# Reshaping a minibinder against very-short-patch-repair endonuclease

The starting design was an 80-residue, three-helix minibinder that rested mainly through its first and third helices on a very-short-patch-repair endonuclease from Propionibacteriales.

Target: MRRLQDEVREIVAREGVILRRDHLELRGALDAMLKTGELQTVLPGTYAARAAAQTRVTRVLAAAMREPDAVFVGRTAAQLSYWPGLGGDVVVCAVRRGRPARPGFRFVERVVAPELVQCRGPLRMTVPALTALDLCEEVGGDGIDRALRVRVATLTGLRTALELSGHRRGNRDRRALLLDSRDEPWSAAERLCHRLLRSARLIGWRANHPVELGGRTYFIDVAFPALRVAVEVDGRLHEDDPDVFENDRWRQNALALDGWLVVRFTWAMLQEHPAVVVETIRRALADHGRRFSEVR

Starting binder: MRRLSRREREERRRFRRLLRRLRRIAAGIPPDDDAAFAAAMQDARVAASGGSASDDDVFNGALMVVLQEREERKRRKRRR

Here is the predicted structure of the unmutated complex.
Amino acid sequence: MRRLQDEVREIVAREGVILRRDHLELRGALDAMLKTGELQTVLPGTYAARAAAQTRVTRVLAAAMREPDAVFVGRTAAQLSYWPGLGGDVVVCAVRRGRPARPGFRFVERVVAPELVQCRGPLRMTVPALTALDLCEEVGGDGIDRALRVRVATLTGLRTALELSGHRRGNRDRRALLLDSRDEPWSAAERLCHRLLRSARLIGWRANHPVELGGRTYFIDVAFPALRVAVEVDGRLHEDDPDVFENDRWRQNALALDGWLVVRFTWAMLQEHPAVVVETIRRALADHGRRFSEVR
Amino acid sequence: MRRLSRREREERRRFRRLLRRLRRIAAGIPPDDDAAFAAAMQDARVAASGGSASDDDVFNGALMVVLQEREERKRRKRRR
């Protein structure tokens, strides 16, 4: 019995949770450790060490391992994907069939279109575009604006997610909020940047180019992927929001370490100094493209 | 409750191994040193590469968990 309990401790230390159904030979040890309170039940047949059992991360792992078809949605998807500082300790999952209420969990009977699910191993969650739309019910336009500012969604992606979501309650309000976001000054700045690139006959670029950085998908405003040059238009970021500021620093470091040269232009530079903007981009492509190719 | 396929069980085993490894690496990096963390995670990705898209997805899942744990460490450090 003591040897089997040590084996349980080893599994829990290594993996964070232990599923009864995966370790039927350990049932006696599990029952003994539950009786003493060394383990706590997080979900039926799913256990964690007492000290960890109430953490959000443990509940996420428990849901992912216990409910293989569940999709994290709403606040939980945002926390896992692009908004780690968003509050709320309840883990929210979409499931096909209802589940009994559990402390720390909310199981919502909902079918999510497969195109709107991202899978990261056993973690299944809504893509940032749908996550942002889901959050509108709780935080209004901030749900959309946040995803756009941290570059984990695009206006086109949000429109597509809204269309693929069918006729959900609240979609009229979401559509209105999305239209408001379309009129932001940084959208006009991106369109101006695209016009400058076309006028200068620069080729090989893609708008809103997806990249995987540190387990997250981000969208580069304008990318020259073959040469790993990124052109970004600086919107007005609110430095008052430490999570947005920190995400931008993480993203910049991750881009640099992945070999991207990022050049940034303000709205004023695009409007008032277009020739300098084009020349800066040409120099970045010539210098960085050569250096990138020689190092690889 | 749906039964896991053989492929899904192997994916979960890979996820658990990667999670343990990334946790060990992250524990040695100050919570506020994002550049060191990014470099270490990129090195870990290269070392873990099996060359398939499925391996990248499993690595990214483990990384998402470690990123959440790192955020919690940052919050605890700021409170001190």

Helix 1 lay across target Leu61, Met65 and Pro122, while helix 3 ran past target Arg120, Met125 and Leu80. All structures were modelled, and binding effects were predicted from them rather than measured. Each variant was made from, and compared with, the best design so far, called the reference.

## Phenylalanine 15 to tyrosine

Binder Phe15, in helix 1, sat against target Leu61, Met65 and Pro122. Tyrosine greatly weakened predicted affinity. The variant could not be placed reliably, perhaps because this nonpolar patch offered the added hydroxyl no partner.

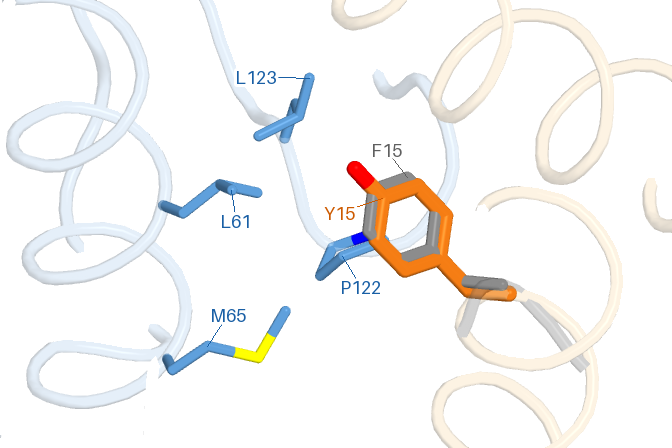
Phenylalanine 15 to tyrosine, with the old side chain gray, the new one orange, and target Leu61, Met65 and Pro122 blue. Dashes in these pictures mark polar contacts in a single prediction; the text counts only contacts that most of the models share.

## Glycine 61 to leucine

Binder Gly61, in helix 3, just grazed target Arg120 and Leu123. Predicted binding went down sharply with leucine. No dependable complex emerged; the helix probably passed too close to the target to admit a large side chain.

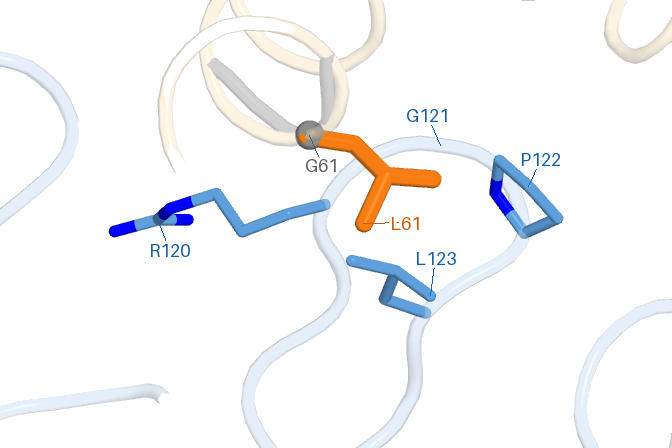
Glycine 61 to leucine, overlaid on the reference beside target Arg120 and Leu123.

## Phenylalanine 15 to leucine and glycine 61 to alanine

Binder Phe15 covered the patch around target Met65, and Gly61 lay near target Leu123. Together the swaps rendered the binder far less potent in the prediction, with no trustworthy placement. Lost aromatic surface, crowding by the new methyl group, or both could have been responsible.

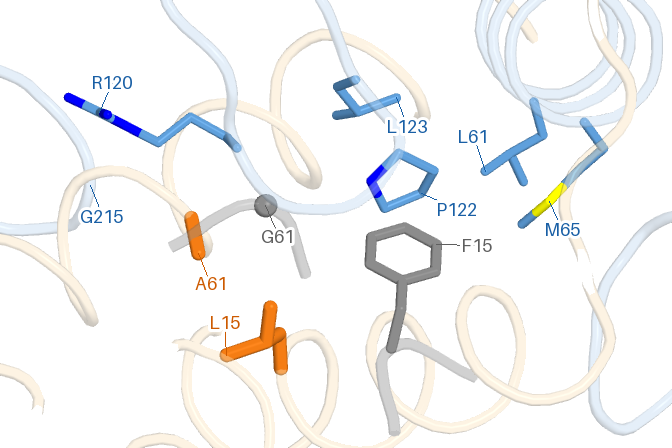
Phenylalanine 15 to leucine and glycine 61 to alanine, overlaid on the reference near target Met65, Pro122 and Leu123.

## Leucine 4 to histidine and phenylalanine 37 to lysine

Leu4, in the binder's opening loop, touched target Pro68, while Phe37 in helix 2 brushed target Trp250. Under these swaps, computed binding was much worse. The geometry became uncertain, and either loss of a hydrophobic side chain might have loosened the interface or the fold.

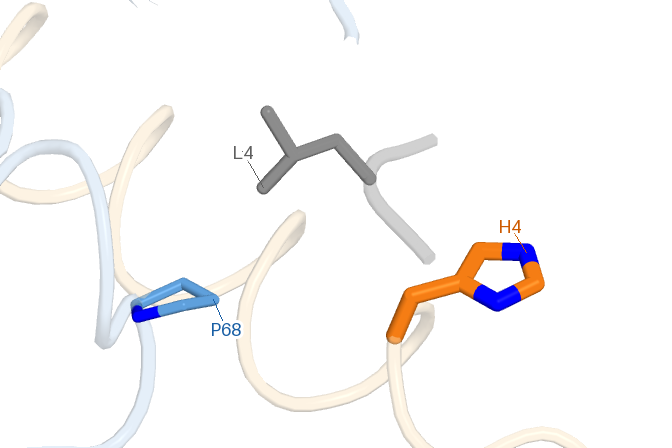
Leucine 4 to histidine, overlaid on the reference beside target Pro68.

## Valine 58 to histidine

Binder Val58, in helix 3, scarcely reached target Gly121. Predicted binding was enhanced by histidine, and this variant became the reference.

His58 settled against Gly121, possibly covering that loop better. The effect may have been indirect, however: among other shifts, binder Arg20 gained a salt bridge to target Glu15, and binder Asp57 lost one to target Arg120.

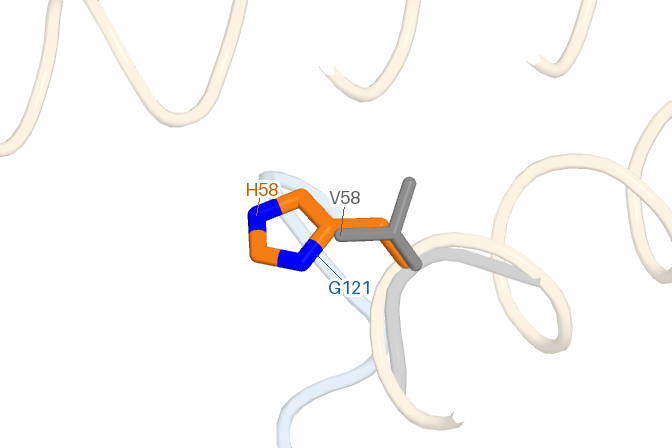
Valine 58 to histidine beside target Gly121.

## Alanine 35 to valine

Binder Ala35, in helix 2, had no persistent target contact. Valine left predicted affinity essentially as it was and was not kept. It skimmed target Asn253, probably too lightly to matter, and a new salt bridge from binder Arg78 to target Glu246 brought no evident benefit.

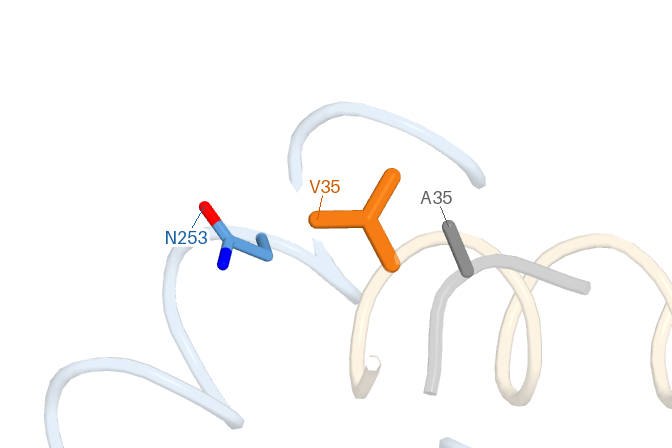
Alanine 35 to valine beside target Asn253.

## Methionine 1 to phenylalanine and arginine 16 to asparagine

The binder's terminal Met1 leaned on target Arg66, and Arg16 in helix 1 on target Met65. Predicted binding stayed about level, so the reference stood.

Phe1 kept the Arg66 contact and Asn16 met target Glu15, which binder Arg20 and Arg23 released. Binder Arg12 gained a hydrogen bond to the Met65 backbone, so gains and losses may have cancelled.

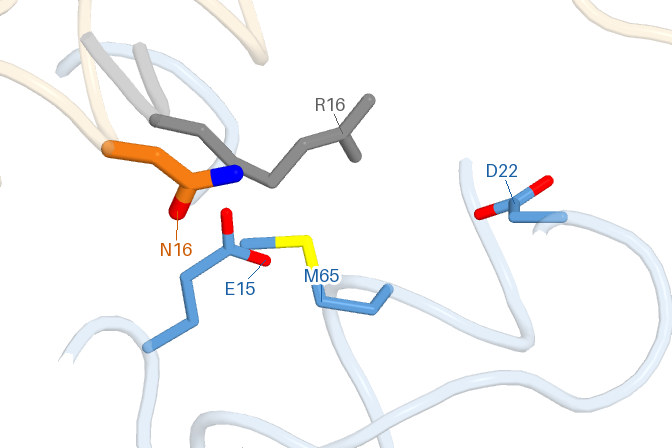
Arginine 16 to asparagine among target Glu15, Asp22 and Met65.

## Aspartate 57 to tryptophan and arginine 75 to glutamine

In binder helix 3, Asp57 touched target Arg120 and hydrogen-bonded to the Gly121 backbone, while Arg75 grazed target Pro84 and Gly85. The pair rendered the binder much less potent by prediction, leaving its position unresolved. An indole plausibly disrupted the close backbone pairing, although neither swap was tested alone.

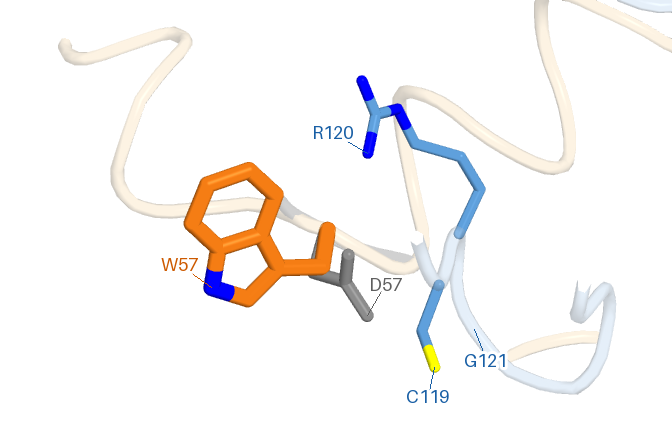
Aspartate 57 to tryptophan, overlaid on the reference beside target Cys119, Arg120 and Gly121.

## Arginine 12 to isoleucine and arginine 20 to methionine

In binder helix 1, Arg12 hydrogen-bonded to the backbone of target Ala64 and touched Met65, Pro68 and Pro122. Binder Arg20 paired with target Glu15 but lay near the like-charged Arg14. Under these swaps, predicted binding was far worse, and no convincing arrangement appeared. Losing the polar links presumably outweighed any relief of repulsion.

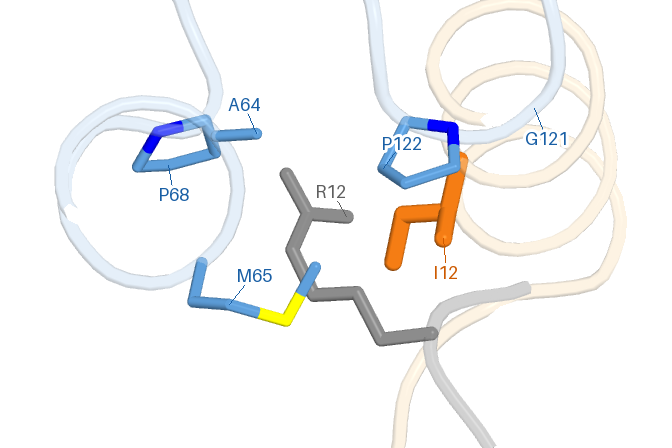
Arginine 12 to isoleucine, overlaid on the reference near target Ala64, Met65 and Pro68.

## Aspartate 57 to tyrosine and glutamine 68 to glutamate

Binder Asp57 held the target's Gly121 backbone. Farther along helix 3, Gln68 touched target Leu80 and hydrogen-bonded to Arg56 and the Gln79 backbone. Computed binding was greatly diminished by the pair, with no reliable contacts to inspect. The ring may have crowded the loop, or glutamate, unable to donate a hydrogen bond, may have been poorly accommodated.

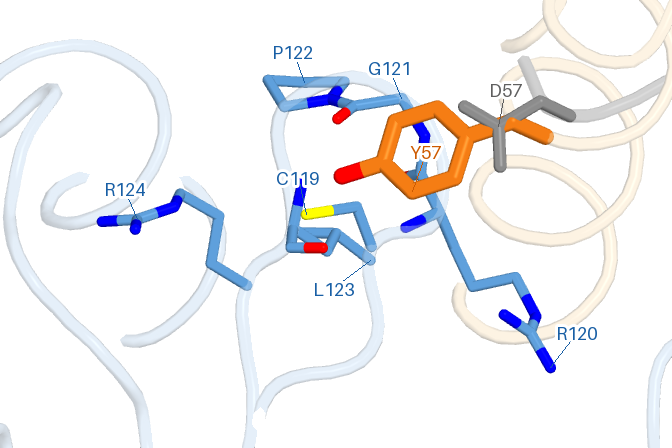
Aspartate 57 to tyrosine, overlaid on the reference along target Cys119 through Arg124.

## Alanine 27 to glutamate and aspartate 57 to asparagine

Binder Ala27, in helix 1, made no lasting target contact, whereas Asp57 engaged target Arg120 and Gly121. The swaps improved predicted affinity, and both joined His58 in the reference.

Asn57 kept the Gly121 hydrogen bonds and added one to the backbone of target Cys119. Its amide can donate to a carbonyl, which could explain the gain. Glu27 stayed off the interface, though an effect on helix stability or overall charge remained possible.

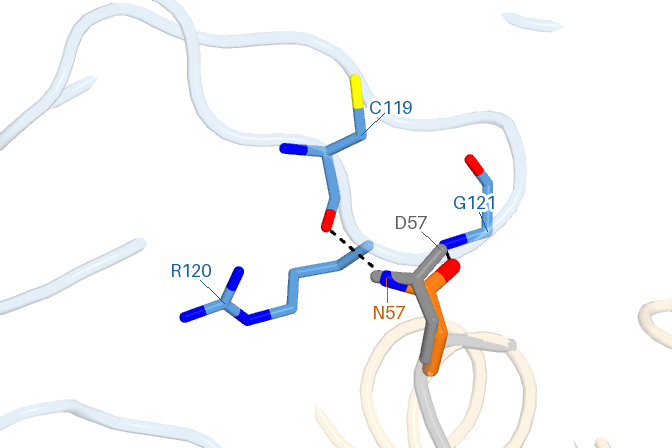
Aspartate 57 to asparagine beside target Cys119, Arg120 and Gly121.

## Histidine 58 to valine and glutamine 68 to leucine

Binder His58 rested on target Gly121; Gln68 now touched target Val57 and Leu80 and bonded to the Gln79 backbone. Predicted binding went up, and both swaps were carried forward.

The restored Val58 maintained the Gly121 contact, while Leu68 lay against target Arg56 and Val57. Since histidine had earlier beaten valine, nonpolar contact by Leu68 seemed the likelier cause, but no variant isolated it.

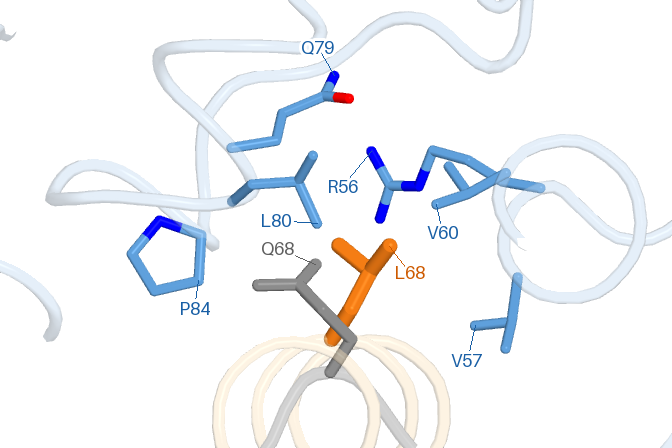
Glutamine 68 to leucine among target Arg56, Val57, Gln79 and Leu80.

## Methionine 64 to aspartate and leucine 68 to glutamate

Binder Met64, in helix 3, nestled among target Leu80, Ser81, Arg120, Leu123 and Met125, with Leu68 a turn away against target Arg56 and Val57. The swaps rendered the modelled binder far less potent, and its placement was doubtful. Burying carboxylates on this largely hydrophobic surface probably cost more than the nearby arginines could repay.

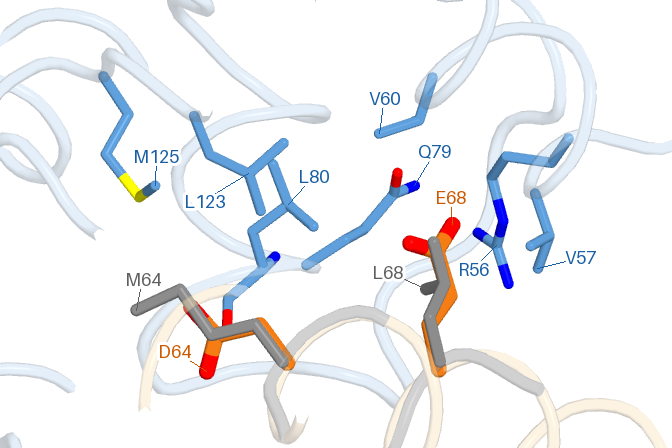
Methionine 64 to aspartate and leucine 68 to glutamate, overlaid on the reference near target Val57, Leu80 and Met125.

## Aspartate 55 to phenylalanine and asparagine 60 to leucine

Binder Asp55, in a loop, had no regular target partner, and Asn60 in helix 3 touched target Gly215. Under these swaps, predicted binding was largely unaffected, and neither was kept.

Phe55 reached target Arg120 and Glu212, and Leu60 met target Arg120, Gly215 and Arg216. That added contact may have been offset by lost hydrogen bonds from binder Asn57 and Arg75 to the backbones of target Cys119 and Leu86, respectively.

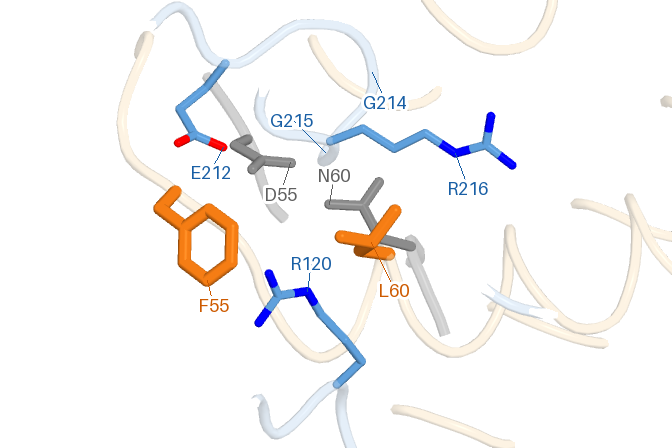
Aspartate 55 to phenylalanine and asparagine 60 to leucine near target Arg120, Glu212, Gly215 and Arg216.

## The resulting design and the target's preferences

The best design carried Glu27, Asn57 and Leu68, with position 58 back at valine. It was predicted to bind far better than the start, through a confidently modelled interface.

Final binder: MRRLSRREREERRRFRRLLRRLRRIAEGIPPDDDAAFAAAMQDARVAASGGSASDDNVFNGALMVVLLEREERKRRKRRR

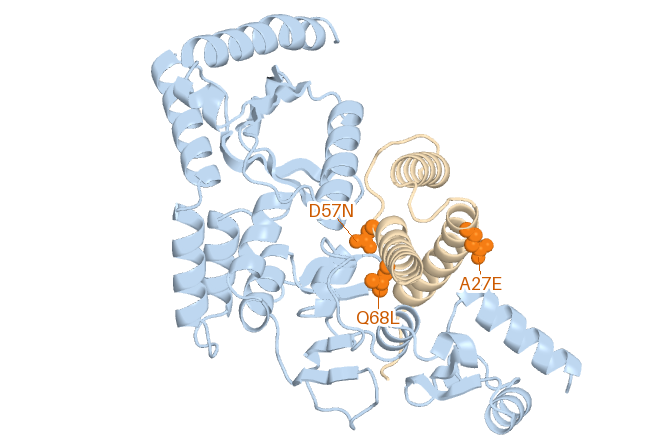
The final complex, with the target pale blue, the binder pale orange and side chains differing from the start as orange spheres.

On binder helix 1, the predictions favored phenylalanine at 15 against target Leu61, Met65 and Pro122, where even tyrosine was costly, along with keeping the arginines at 12 and 20. On helix 3, they favored a compact amide at 57 for the target's Cys119 and Gly121 backbone, glycine at 61, and hydrophobic side chains at 64 and 68.

They argued against bulk at 61 and, less certainly because those swaps came in pairs, against aromatic rings at 57 and acids at 64 or 68. Extra contact at the margins, from positions 35, 55 and 60, brought no clear predicted gain.